# Nanobody designs against a putative Kazal-type inhibitor from Rhodnius prolixus

The target was a putative Kazal-type serine protease inhibitor from Rhodnius prolixus.

Target sequence: MKLSTSLFSITLVAAFLTVYMFDFGNAQCDGVCTADYTPVCGKRRSSGELRTFGNSCALTRENQCSSGEKWVLLRQGKC

Starting nanobody, numbered sequentially along the chain: QVQLVESGGGLVQAGGSLRLSCAASGSSQNMDQMGWYRQAPGKQRDFLAVIDTDDEIDYADSVKGRFTISRDNAKNTAYLQMNSLKVEDTAVYYCAATGEGFLAIRYWGQGTQVTVSS

Structure prediction before any mutation:
């Protein structure tokens, strides 16, 4: 009975998919944004500092990656 | 797939109040940042209020003191209490939220109309 070969293949693929689909919980800074340029103006929560982000995904990623304080999306367009 | 559904919009007289709700569904976890925006005809979508998972809140100056944002994490829902409404508050109100996760996605609702009559 040749079940072991098929189980090994399924197990390896499942293990690889599990590792590959592992969300990189410790490395959220590797998140992917689209390359579109649709700038947004962000405000840093604690200081009020304004910064232009290339798109809203870039602002969201900064919030996920920075150990610092979070940004608020104020509006479309540059600051 | 995450969906945001706004409710609670409608017609109200100036000086009145409305409470908007934004329920997030299709996520296995609570949203990170949740916020409210509005867009009047012919204008850009403007920021109104945001609440983070840290309990930190910000408001646009134009609504401070009149609008209050809150969230209920057990229901994965954000609220906007709007008091002392003015005709210029007439707009489509949008909920926005960011998910935790790999793709850094910002989700938007389809909007709910608020009309303030004099």
């Amino acid at each position: 009975m040749k079940l072991s070969t098929s189980l090994f293949s399924i197990t390896l693929v499942a293990a690889f998919l599990t590792v590959y689909m592992f969300d990189f919980g410790n490395a959220q800074c590797d998140g992917v944004c689209t390359a579109d340029y649709t700038p947004v103006c962000g405000k840093r929560r604690s200081s009020g500092e304004l910064r232009t982000f290339g798109n809203s995904c870039a602002l969201t990623r900064e919030n996920q990656c920075s150990s610092g304080e979070k940004w608020v999306l104020l509006r479309q367009g540059k600051c | 797939q995450v969906q945001l559904v706004e409710s609670g919009g409608g017609l109200v007289q100036a000086g009145g109040s409305l409470r908007l709700s934004c329920a997030a569904s299709g996520s296995s976890q609570n949203m990170d940042q949740m916020g409210w925006y509005r867009q009047a005809p012919g204008k850009q979508r403007d920021f109104l209020a945001v609440i983070d998972t840290d309990d930190e809140i910000d408001y646009a100056d134009s609504v401070k003191g009149r609008f209050t944002i809150s969230r209920d994490n057990a229901k994965n829902t954000a609220y906007l209490q709007m008091n002392s409404l003015k005709v210029e508050d007439t707009a489509v109100y949008y909920c926005a939220a960011t998910g935790e996760g790999f793709l850094a996605i910002r989700y938007w609702g389809q909007g709910t109309q608020v009309t303030v009559s004099s």

All structures and binding changes described here were predicted by computer, and none was measured at the bench.

Step 1. The binder's Ala104, in CDR3, was swapped to Tyr. The starting design, serving as the parent sequence, had no reliable pose, so its contacts were unknown. The variant was predicted to be affinity-lowering. It had no dependable pose either, leaving the cause open.

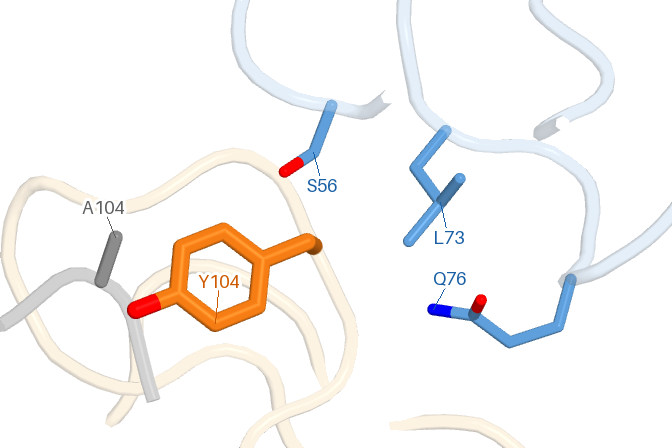
Ala104 to Tyr near target Ser56, Leu73 and Gln76, with the old binder overlaid on the new pose (old side chain gray, new orange, target residues blue). Dashes in these pictures mark polar contacts in a single prediction; the description keeps to bonds found in a majority of the models.

Step 2. Four swaps came together, at positions with no known contacts: Asp32 to Glu in CDR1, Asp52 to Ser and Asp54 to Asn in CDR2, and Arg106 to Ser in CDR3. The predicted call was reduced binding. The pose stayed uncertain and offered no explanation.

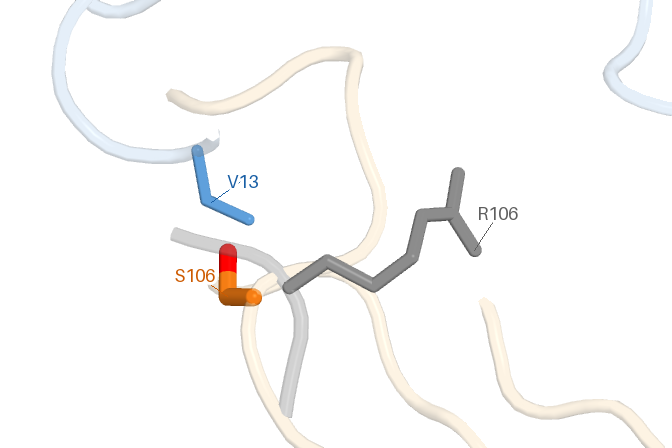
Arg106 to Ser near target Val13, with the old binder overlaid on the new pose.

Step 3. Thr53 to Pro and Glu56 to Lys in CDR2 accompanied Phe102 to Ser and Arg106 to Lys in CDR3, again without known partners. Carrying these, the binder was impaired in predicted binding relative to the parent sequence. No credible interface emerged.

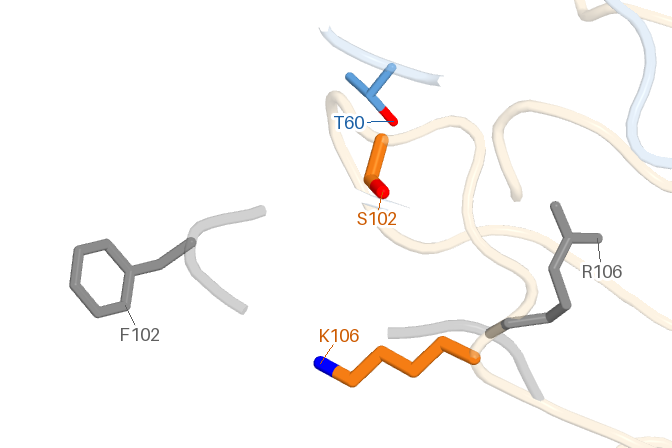
Phe102 to Ser and Arg106 to Lys with target Thr60, the old binder overlaid on the new pose.

Step 4. Asp58 to Tyr replaced a CDR2 acid of unknown role with an aromatic ring. The swap was modelled as affinity-lowering, and the binder's placement remained unresolved.

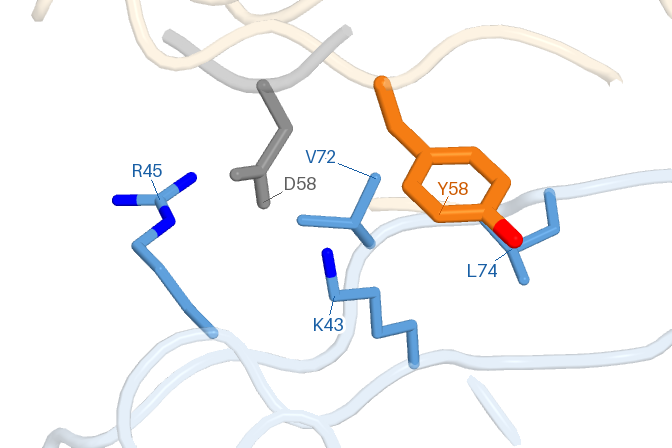
Asp58 to Tyr with target Lys43, Arg45, Val72 and Leu74.

Step 5. Asp32 to Met, Asp54 to Ser and Arg106 to Ser removed one charge from each CDR, none with an established partner. The prediction was weaker binding, with no trustworthy contacts to account for it.

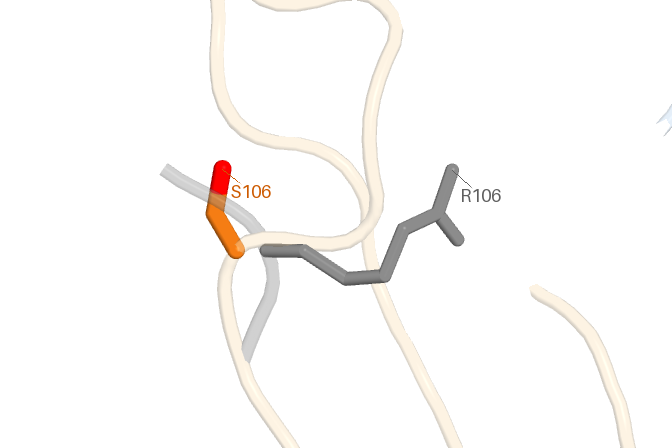
Arg106 to Ser, with the old binder overlaid on the new pose and no target residue near enough to draw.

Step 6. Phe102 to Trp enlarged a CDR3 aromatic whose contacts were unknown. With Trp there, the binder was expected to bind less well than the parent sequence, and it still lacked a settled pose.

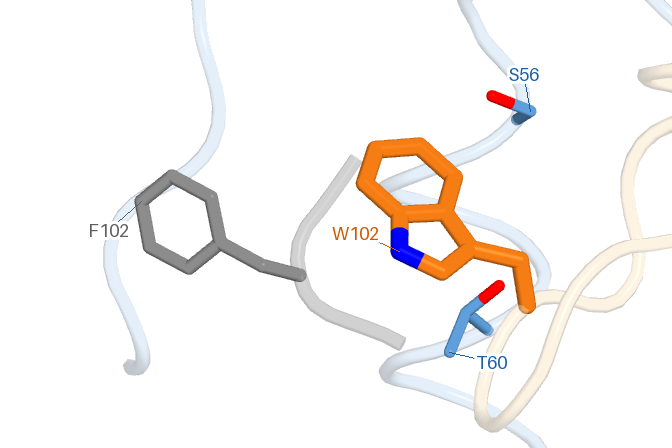
Phe102 to Trp near target Ser56 and Thr60, with the old binder overlaid on the new pose.

Step 7. Phe102 to Ser, now alone, put a small polar group at the same position. It was computed to be affinity-lowering. Neither a larger nor a smaller side chain had produced a clear interface.

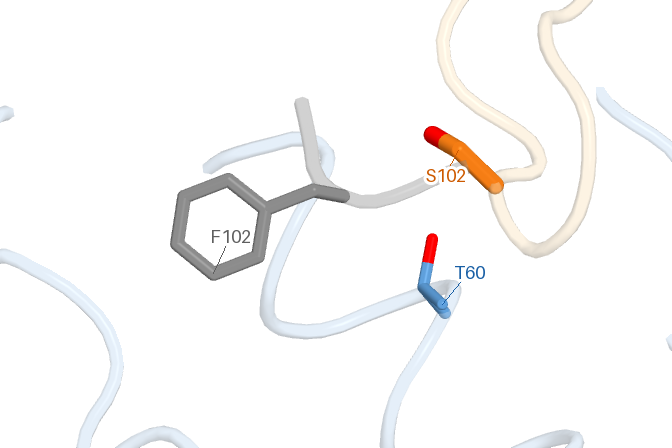
Phe102 to Ser near target Thr60, with the old binder overlaid on the new pose.

Step 8. Asp52 to Ser and Asp54 to Asn in CDR2 were combined with Gly101 to Asp and Ala104 to Gly in CDR3, all without assigned contacts. The predicted call was reduced binding. No pose was firm enough to suggest why, and the starting design remained the parent sequence.

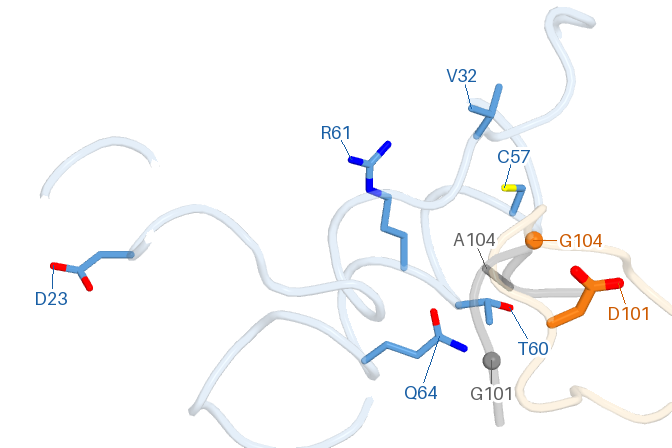
Ala104 to Gly and Gly101 to Asp with target Asp23, Val32, Cys57, Thr60, Arg61 and Gln64.

Step 9. Asp32 to Tyr in CDR1 joined Thr98 to Ile, Ile105 to Lys and Arg106 to Leu in CDR3, where the old residues had no known partners. Carrying these, the binder improved in predicted binding and became the parent sequence. A defined pose appeared. Tyr32 lay against the target's helical Thr60 and Gln64 and hydrogen-bonded to its Asn63. Ile98 rested on target Ser56, which Lys105 only grazed. Leu106 made a backbone hydrogen bond to that serine and packed against target Leu73, on a strand. Trading charged or polar groups for ones that bury well plausibly suited this uncharged patch, though no swap could be credited alone.

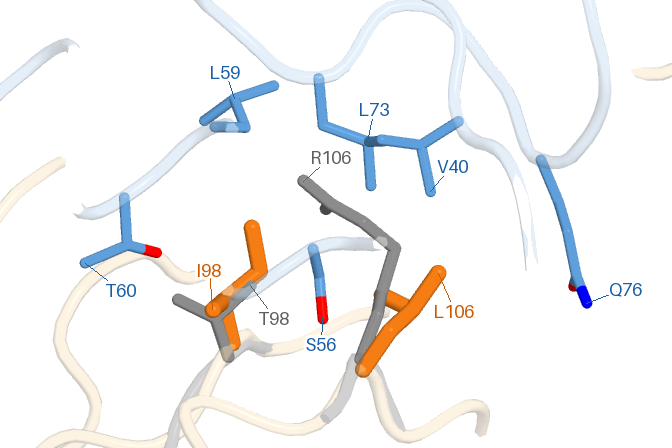
Arg106 to Leu and Thr98 to Ile with target Val40, Ser56, Leu59, Thr60, Leu73 and Gln76, the old binder overlaid on the new pose.

Step 10. The swaps were Asp52 to Asn, Leu103 to Gln and Leu106 to Tyr. Asp52 had formed a salt bridge with target Lys70, CDR3's Leu103 had brushed target Thr34 and Cys57, and Leu106 had held target Ser56 and Leu73. The variant was predicted to be strongly affinity-lowering. The defined pose vanished. Neutralizing the acid or disturbing the fit at 106 could have been responsible, but the effects were not separable.

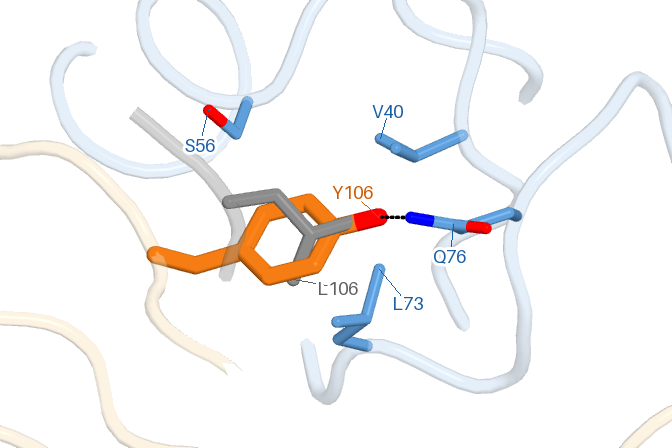
Leu106 to Tyr with target Val40, Ser56, Leu73 and Gln76.

Step 11. Ala104 to Tyr was tried on the current parent sequence, where the alanine made a backbone hydrogen bond to target Ser56 and sat against target Cys57 and Thr60. The predicted call was enhanced binding, and the swap was carried forward. Tyr104 kept those contacts and added a hydrogen bond to target Gln64, probably because its longer, hydroxyl-tipped side chain reached further along the helix. The contrast with step 1 suggested that it helped only once the surrounding loop was docked.

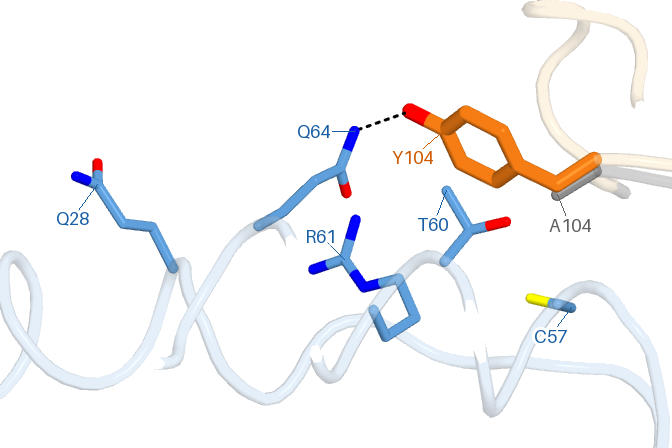
Ala104 to Tyr with target Gln28, Cys57, Thr60, Arg61 and Gln64.

Step 12. Asp58 to Tyr was revisited, with the aspartate now packed against and salt-bridged to target Arg45. Carrying Tyr58, the binder was essentially unchanged in predicted binding, so Asp58 stayed. The ring lay against target Arg45 and Val72, while binder Asp52 picked up a salt bridge to target Lys70. Those gains may have offset the lost charge pair.

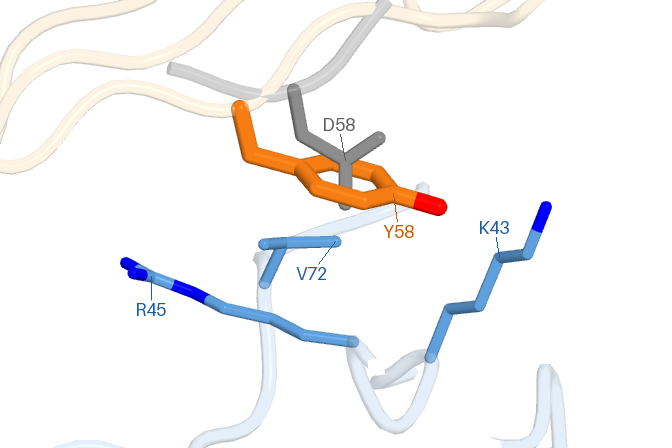
Asp58 to Tyr with target Lys43, Arg45 and Val72.

Step 13. Tyr32 to Ile, Gln33 to Arg, Asp58 to Glu and Ile98 to Leu came together. Tyr32 had engaged target Thr60 and Asn63, and its CDR1 neighbor Gln33 had hydrogen-bonded to the backbone of target Leu73. Asp58 had paired with target Arg45, and Ile98 had touched target Ser56. The variant was modelled as sharply affinity-lowering. No reliable pose survived. Isoleucine could not supply the tyrosine's hydrogen bond, and arginine brought positive charge toward a partly basic surface, but these were only candidate causes.

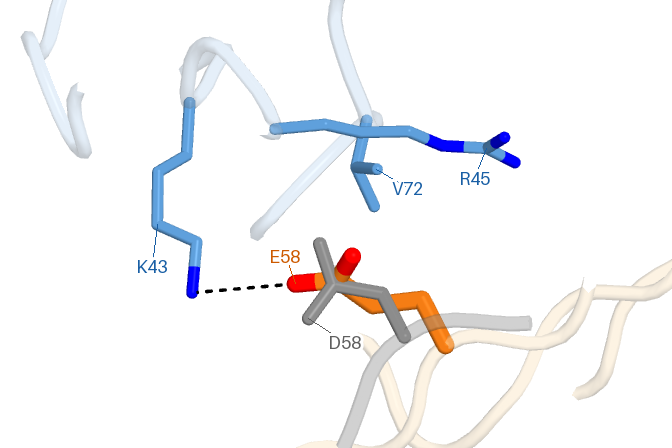
Asp58 to Glu with target Lys43, Arg45 and Val72.

Step 14. The swaps were Gln33 to Met, Glu56 to Asp and Phe102 to Pro. Gln33 had bonded to the backbone of target Leu73, Glu56 had paired with target Arg45, and Phe102 had made no lasting contact. The prediction was enhanced binding, and all three entered the parent sequence. Met33 packed against target Leu73, while Pro102 just reached target Cys57. The binder's Asp56 bridged both target Arg45 and Lys70, and its Asp52 also paired with Lys70. Nonpolar packing and a richer charge network were plausible contributors, although neither was isolated.

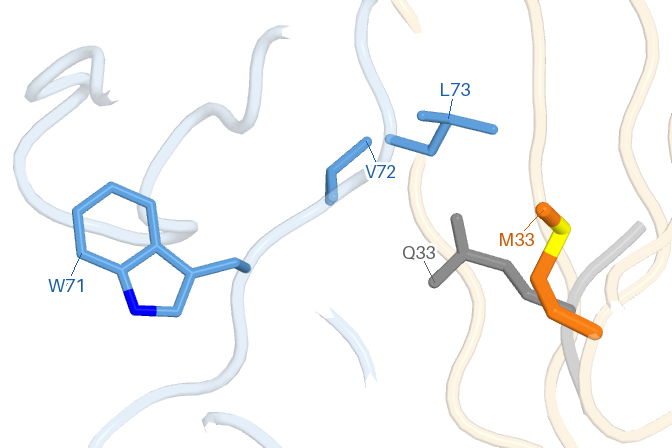
Gln33 to Met with target Trp71, Val72 and Leu73.

Step 15. Asp54 to Tyr, Asp56 to Glu and Leu106 to Trp were combined. Both aspartates had paired with target Lys70, Asp56 also with target Arg45, and Leu106 had contacted target Ser56 and Leu73. With these swaps, the binder was severely impaired in predicted binding. Tyr54 scarcely met Lys70, and Glu56 kept only Arg45. Trp106 retained contact with both of the leucine's partners and added a hydrogen bond to target Thr60, while Ile98 shifted onto that threonine. However, Tyr104 lost its backbone bond to target Ser56, and framework Trp108 lost its bond to target Gln76. New framework bonds, from Gln44 to target Arg75 and Phe47 to target Leu74, evidently did not make up for what looked like a weakened charge network and a displaced CDR3.

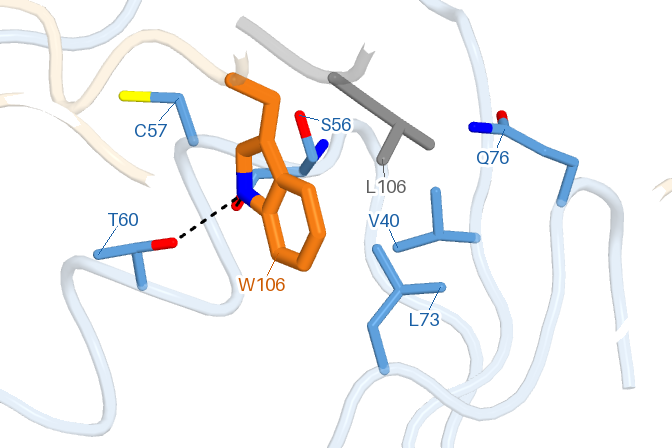
Leu106 to Trp with target Val40, Ser56, Cys57, Thr60, Leu73 and Gln76.

Step 16. The swaps were Tyr32 to Asp, Asp58 to Leu and Ile98 to Leu. Tyr32 had covered target Thr60 and Gln64, Asp58 had engaged target Arg45 and Val72, and Ile98 had rested on target Ser56. The variant was predicted to be strongly affinity-lowering. Asp32 and Leu98 only skimmed the helix, and Leu58 kept Val72 without the salt bridge. Framework Tyr37 and Phe47 lost their packing on target Leu73 and Val72, respectively, and binder Asp56 lost target Lys70. The whole interface seemed to have loosened, with no single swap identifiable as the cause.

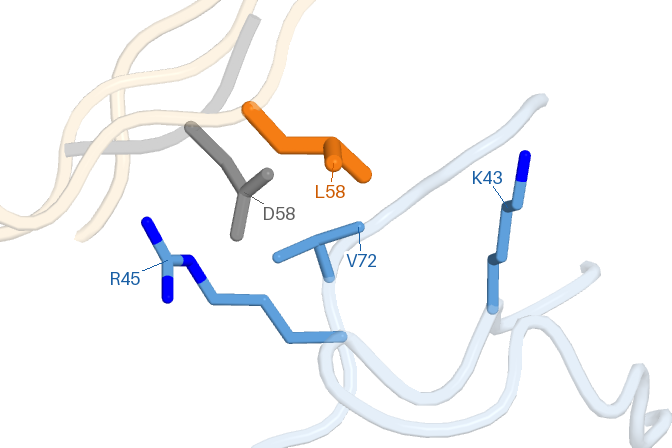
Asp58 to Leu with target Lys43, Arg45 and Val72.

The best design was that of step 14, combining the swaps from steps 9, 11 and 14. It was predicted to bind far better than the start, with moderate confidence in its interface.

Final sequence: QVQLVESGGGLVQAGGSLRLSCAASGSSQNMYMMGWYRQAPGKQRDFLAVIDTDDDIDYADSVKGRFTISRDNAKNTAYLQMNSLKVEDTAVYYCAAIGEGPLYKLYWGQGTQVTVSS

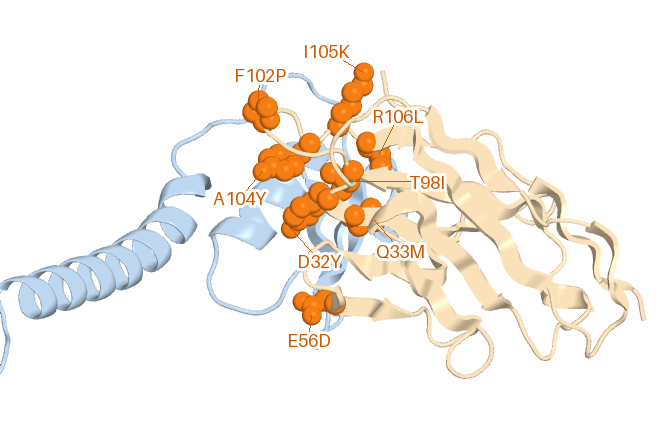
The final complex, with the target pale blue, the binder pale orange and side chains differing from the start as orange spheres.

The predictions favored a binder that covered three patches. On the target's helix, from Ser56 to Gln64, they favored tyrosines at binder positions 32 and 104, aliphatic Ile98 and Leu106, and backbone hydrogen bonds from 104 and 106 to Ser56. Only Tyr104 showed its benefit in a single swap. Along the target's strand, Val72, Leu73 and Leu74 were met by the largely nonpolar side chains of binder Met33, Tyr37, Phe47, Val50 and Leu106, with Trp108 on target Gln76. The target's basic loop residues, Arg45 and Lys70, were matched by aspartates at binder positions 52, 54, 56 and 58, although Tyr was tolerated at 58 in the docked design.

The predictions disfavored combinations that removed the acid at 52 or 54, put a large aromatic at 106, or replaced Tyr32 and Ile98. Each of those warnings rested on several simultaneous swaps, so none established the cost of one residue.